# Mutating a nanobody against a Burkholderiales cupin

The target was a cupin domain-containing protein from Burkholderiales, possibly one domain of a longer chain. The site spanned β-strands and neighboring loops, mixing charged side chains with nonpolar patches.

Target sequence: MKNDSSKKGIECITRMATGVGRVVVPEVPADTPQPWIEKEWRVAERPAGRFYGGSWAGEVGRLPIEYTFDEFCFMLSGRVALVDQGGGRVEFGAGDAFHVAKGFVGEWLTLEPASKHFVIVE

Starting nanobody, 114 residues: QVQLQESGGGLVQAGGSLRLSCAASGSILSIESMGWYRQAPGKQREFVAISGTYYINYAGSVKGRFTISRDNAKNTVYLQMNSLEPEDTAVYYCNVKYDGVDYWGQGTQVTVSA

Computed backbone of the complex, before any changes:
């Protein structure tokens, strides 16, 4: 749907779903344990925007991470875990929602093939 | 489509500090990554630092001395360079990856005198 600069109607409403949005395959560190397979579909993007949202899908794997934004995650399927540098661990599955604050350093584990909706606040 | 403007280069004595900035403009939405490369006279362009959404990395030669950060509301990336050495003398280039395409700035000169 084409956006109007003065949006007033249902064109302000964007579906969030796997496969809906601008396709992005994020860059990861060169030393990321392989394989690392993921894809994003970004929506609600704006020039110089303060947030965007989307959908994500990933295969089993492990990714070293340092969060440079706040992220809100809403799990649709599968299981994931976040592990801090001291070995503290939390897990989430389908139906769970969680927030990762800017500044978190650790690892993202995709324990089963998984999907989520997300919002990143910049 | 994407224009990059670097600033903050200059001449500094060894042990000193400089802060580089690079602002991205044009028809852009969410940027995938922003980073810095450098090229010394007679050498190939080399990686310095990169900031992706979930990832920050540095070249080994600058780790602990340089810090990359981003202000995404301004589509701007910074490089704080501390404890500068003469070997850091180079033209520093901003790199932005957007929609699968790499964009490069024109570069800013950093000169570190003994």

Numbering runs sequentially along each chain, without an antibody scheme. All structures and binding effects were computational predictions, with no experimental measurements. Each variant was built on and compared with the working design, the best up to that point.

## L29M and Y98R

The binder's Leu29, in CDR1, rested against target Glu45, Arg46 and Pro47, while its Tyr98, in CDR3, grazed target Arg22. The variant was predicted to associate far less readily than the working design. No reliable pose emerged. Altered packing or repulsion between arginines could have been responsible.

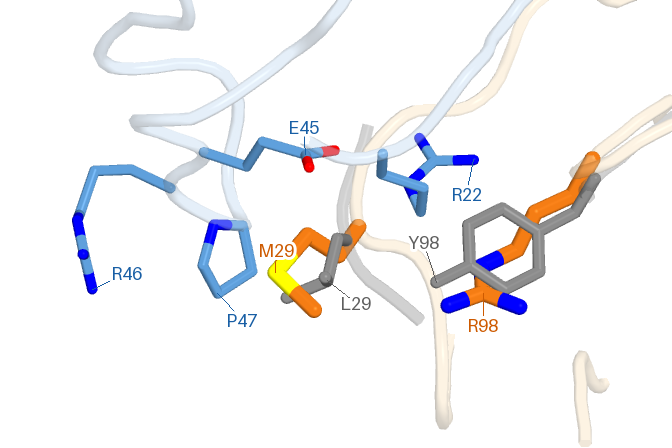
L29M and Y98R near target Arg22, Glu45, Arg46 and Pro47, with old side chains gray, new ones orange and target residues blue. Dashes in these pictures mark polar contacts in a single prediction; only those that persist from model to model count as bonds in the text.

## S51D

The binder's Ser51, in CDR2, only brushed target Thr68. In the model, S51D made the nanobody bind far worse. No dependable pose was found, and so slight an original contact does not explain the loss.

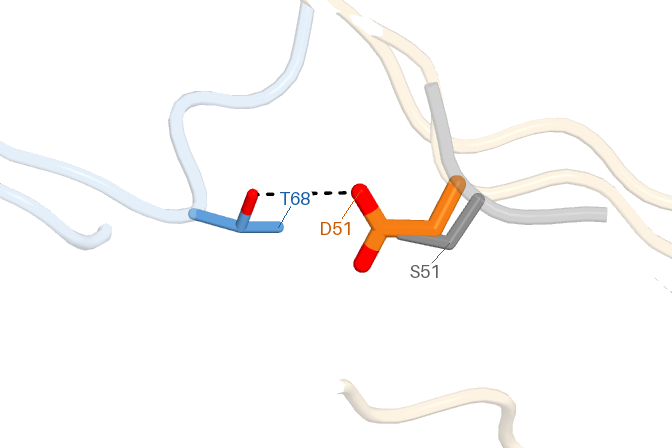
S51D beside target Thr68.

## Y55R

The binder's Tyr55, in CDR2, lay against target Pro29. The variant was predicted to perform on par with the working design, which stayed. Arginine formed a salt bridge with target Asp31 and contacted Pro64 and Ile65, but binder Thr53 lost target Thr68 and Phe69. Gains and losses may have cancelled.

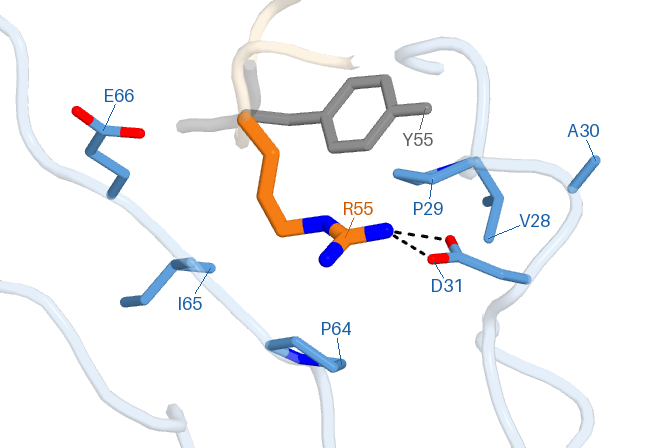
Y55R with target Pro29, Asp31, Pro64 and Ile65.

## E32D, G52A and Y55R

The binder's Glu32, in CDR1, paired with target Arg22 and touched Val24. Binder Gly52 skimmed target Thr68, and binder Tyr55 met target Pro29. The mutations left predicted affinity about as it was and were not kept. The shorter aspartate retained Val24 but lost the salt bridge, perhaps offsetting the new arginine's bridge to target Asp31.

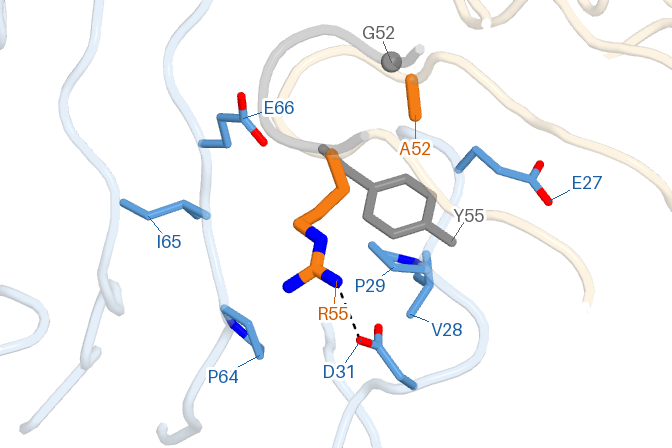
Y55R and G52A near target Glu27, Pro29 and Asp31.

## Y54V, Y55V and Y98D

The binder's Tyr54, in CDR2, contacted target Ile65 and Tyr67 and hydrogen-bonded to Glu71 and the Glu66 backbone. Binder Tyr55 and Tyr98 touched target Pro29 and, faintly, Arg22, respectively. The combination seemed highly unfavorable to modelled binding and gave no trustworthy pose. Valine cannot replace tyrosine's side-chain hydrogen bond, though no single mutation could be blamed.

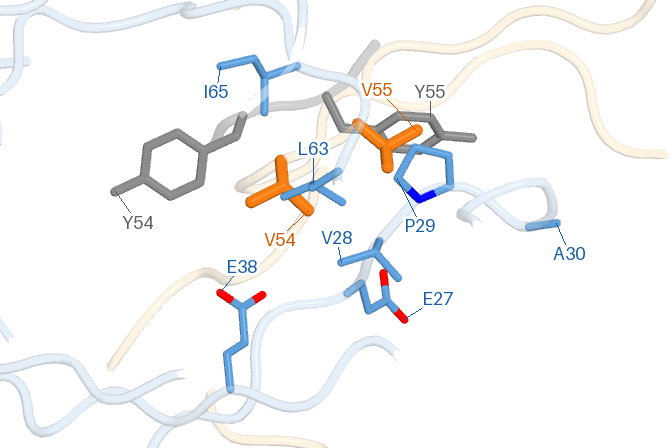
Y54V and Y55V overlaid on the earlier design's pose, near target Pro29, Glu38 and Ile65.

## Y54R

The binder's Tyr54, hydrogen-bonded to target Glu71, was next changed alone. There was reason to expect stronger binding, and Y54R entered the working design. Arginine formed salt bridges with target Glu40 and Glu71 while keeping the Glu66 backbone bond and Tyr67 contact. Binder Thr53 gained a hydrogen bond to target Arg42. Pairing with two carboxylates probably outweighed the nearby positive charge of target Lys116.

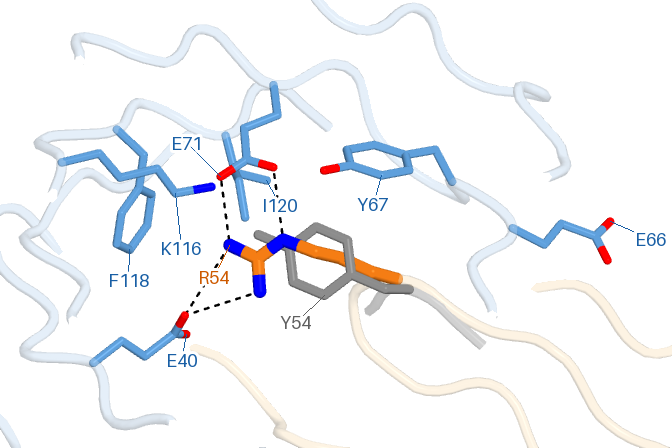
Y54R among target Glu40, Glu66, Tyr67, Glu71 and Lys116.

## S30T

The binder's Ser30, in CDR1, hydrogen-bonded to target Arg22, Arg42 and Glu45 and touched Tyr52. The variant was computed to associate about as readily as the working design, so serine stayed. Threonine lost a backbone bond to Glu45 but kept all three partners, presumably because it also carries a hydroxyl close to the backbone.

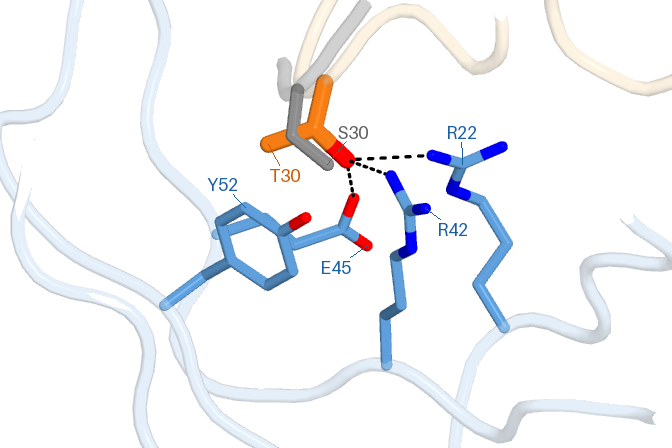
S30T with target Arg22, Arg42, Glu45 and Tyr52.

## S30Q and G52H

The binder's Ser30 held that same polar network, and its Gly52 now made a backbone hydrogen bond to target Thr68. The mutations made the nanobody bind far worse in the prediction. Histidine gained a hydrogen bond to target Glu27, but glutamine kept only target Tyr52, and binder Arg54 traded target Glu40 for Glu38. The lost serine network was a plausible cause, though not an isolated one.

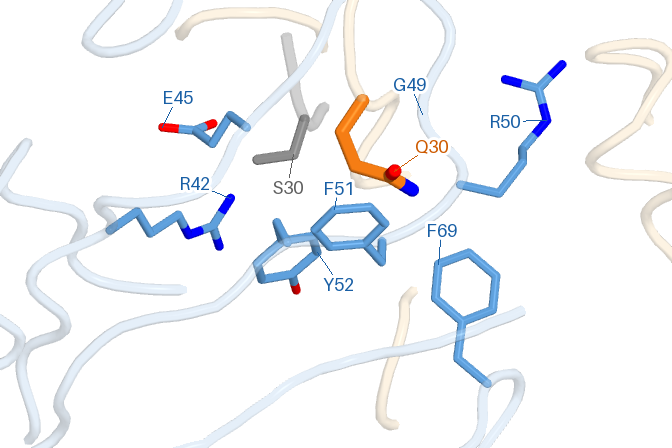
S30Q near target Arg42, Glu45 and Tyr52.

## I56Q and N57F

In CDR2, the binder's Ile56 leaned on target Glu66 and Thr68, while its Asn57 scarcely reached target Ala30. The variant was predicted to outperform the working design, and both mutations were carried forward. Glutamine retained only Glu66, while phenylalanine settled against target Pro29, Leu63 and Pro64. Covering this nonpolar patch may have helped, but neither mutation was tested alone.

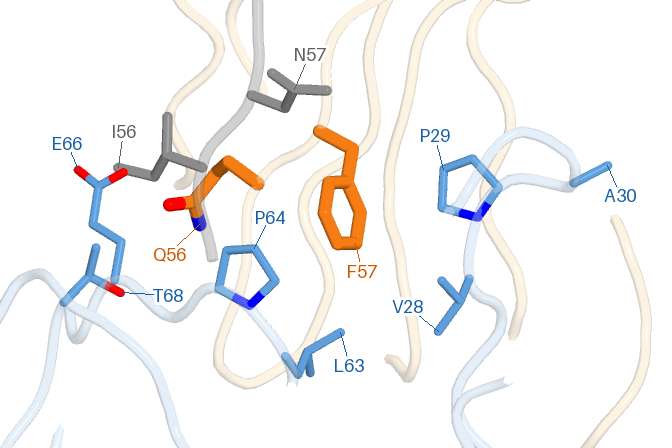
I56Q and N57F near target Pro29, Leu63, Pro64 and Glu66.

## Y55A

The binder's Tyr55 now hydrogen-bonded to the backbone of target Glu27 and touched Leu63. Y55A left computed affinity essentially unchanged and was not adopted. Alanine still reached Leu63, suggesting that the ring and its hydrogen bond contributed little.

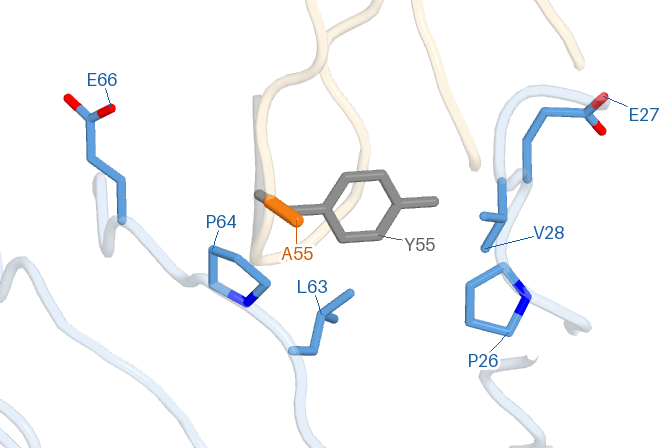
Y55A near target Glu27 and Leu63.

## T53Y

The binder's Thr53, in CDR2, hydrogen-bonded to target Arg42 and contacted Phe69. Tyrosine appeared unfavorable to predicted binding, so threonine stayed. The new residue reached target Glu40, Thr68 and Ile120, but the Arg42 bond disappeared, as did binder Arg54's salt bridge to Glu40. The larger side chain may have competed with its neighbor for that glutamate.

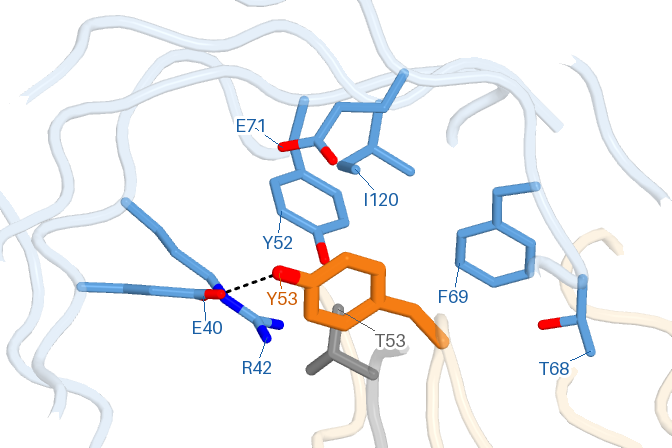
T53Y among target Glu40, Arg42, Thr68, Phe69 and Ile120.

## E32W

The binder's Glu32 still paired with target Arg22 and touched Val24. Binding with tryptophan was expected to be much weaker. The ring kept Val24 but could form no salt bridge. Since an earlier aspartate variant had lost that bridge without an overall penalty, bulk or complete loss of charge probably mattered too.

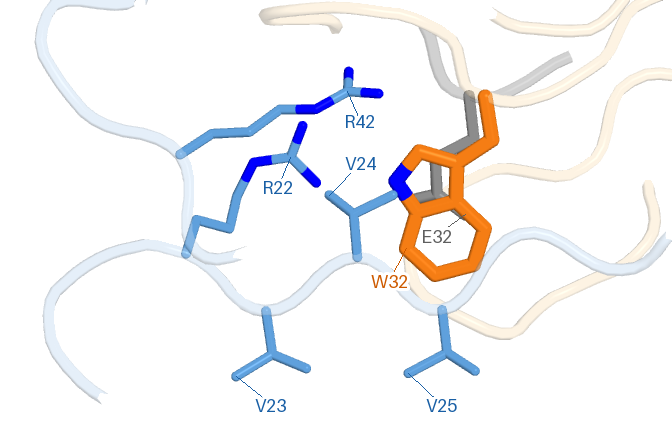
E32W beside target Arg22 and Val24.

## L29V, S30N and Y55F

The binder's Leu29 covered target Glu45 through Pro47, its Ser30 held the polar network, and its Tyr55 contacted target Glu27 and Leu63. The variant was predicted to associate far less readily, with no credible pose. Because position 55 had tolerated alanine, the CDR1 mutations were the likelier culprits.

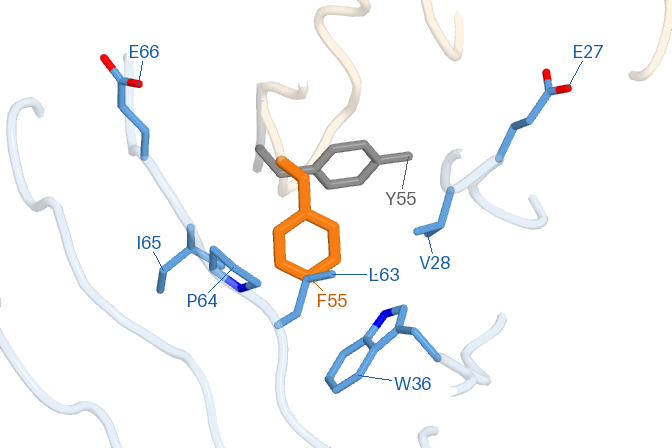
Y55F overlaid on the earlier design's pose, near target Glu27 and Leu63.

## I28W, E32F and Y55E

The binder's Ile28, in CDR1, grazed target Pro47 and Ala48. Binder Glu32 paired with target Arg22, and binder Tyr55 bonded to target Glu27. Together the mutations made the modelled nanobody bind far worse, leaving its pose unresolved. An aromatic at position 32 echoed E32W, although the other mutations could also have contributed.

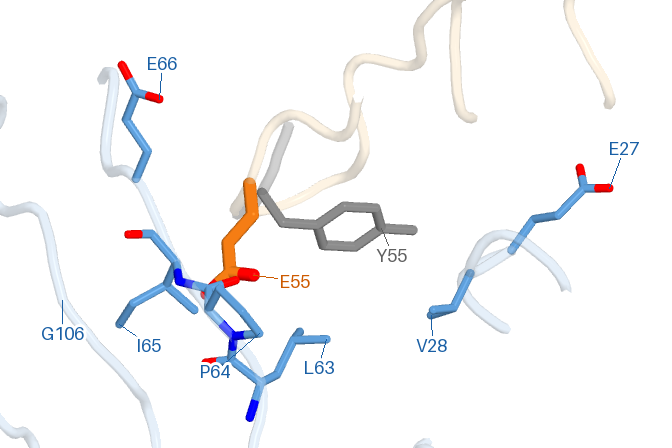
Y55E overlaid on the earlier design's pose, near target Glu27, Leu63 and Glu66.

## E32D, G52A and Y55R, with Y54R, I56Q and N57F present

The binder's Glu32 met target Arg22 and Val24, its Gly52 had no stable contact, and its Tyr55 met target Glu27 and Leu63. The variant performed better in the prediction and became the working design. This time aspartate kept the Arg22 salt bridge, alanine rested on target Glu27, and the new arginine paired with target Glu38 while touching Leu63. The intervening CDR2 mutations may have positioned this previously neutral trio differently, but its members' contributions could not be separated.

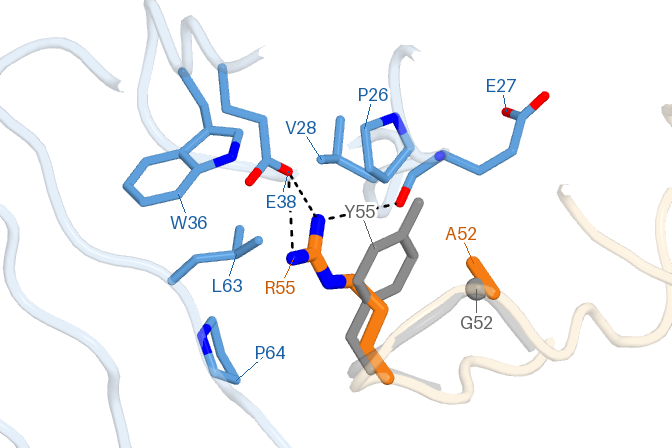
Y55R and G52A near target Glu27, Glu38 and Leu63.

## R54E and R55I

The binder's Arg54 bridged to target Glu40 and Glu71, and its Arg55 to target Glu38. The mutations sharply weakened predicted affinity and were discarded. No reliable pose remained, plausibly because they removed both positive charges and introduced a negative one beside the target's glutamates.

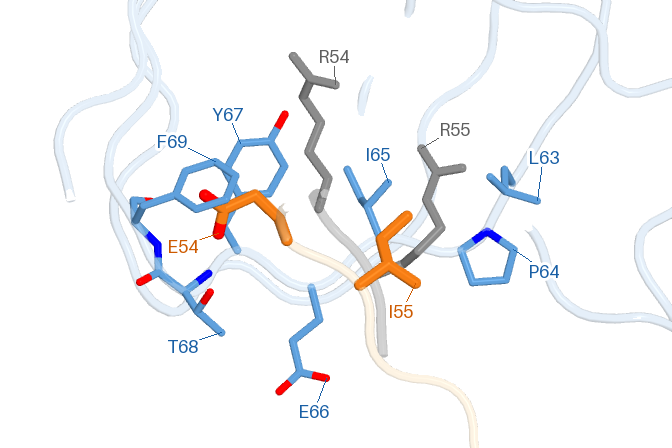
R54E and R55I overlaid on the earlier design's pose, near target Leu63 through Phe69.

## The resulting design and the target's preferences

The best design carried E32D, G52A, Y54R, Y55R, I56Q and N57F. It was predicted to bind far better than the starting nanobody, with a confidently modelled interface.

Final sequence: QVQLQESGGGLVQAGGSLRLSCAASGSILSIDSMGWYRQAPGKQREFVAISATRRQFYAGSVKGRFTISRDNAKNTVYLQMNSLEPEDTAVYYCNVKYDGVDYWGQGTQVTVSA

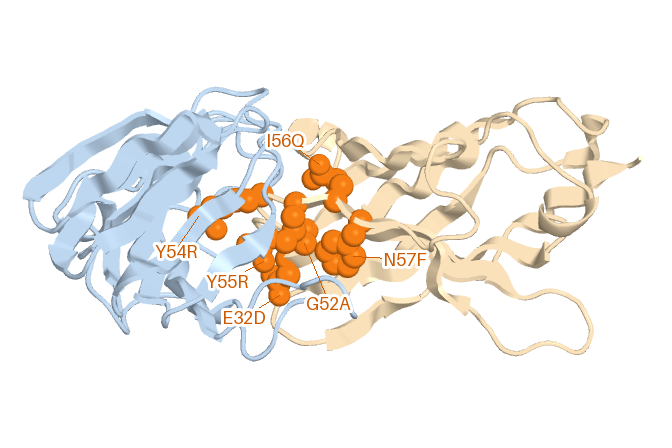
The final complex, with the target pale blue, the binder pale orange and mutated side chains as orange spheres.

In CDR2, the predictions favored arginine at binder position 54, facing target Glu40 and Glu71, the only gain traced to a single mutation. Beside it, compact Thr53 bonded to target Arg42. Binder position 55 was permissive, although the best design had arginine there, paired with target Glu38. Binder Ala52 touched target Glu27, and binder Phe57 ended up against target Glu27, Val28 and Pro29.

In CDR1, the predictions favored a small hydroxyl side chain at position 30 for target Arg22, Arg42 and Glu45, and an acid at position 32 for Arg22. Binder Leu29 remained against target Glu45 through Pro47. In CDR3, Lys97 and Asp99 paired with target Glu27 and Arg22, respectively, though neither was varied.

The predictions argued against aspartate at binder position 51 and bulky aromatics at 32 or 53. More tentatively, since these mutations came only in combinations, they disfavored replacing Leu29 or Tyr98, placing an amide at 30, or putting valine or an acid at 54.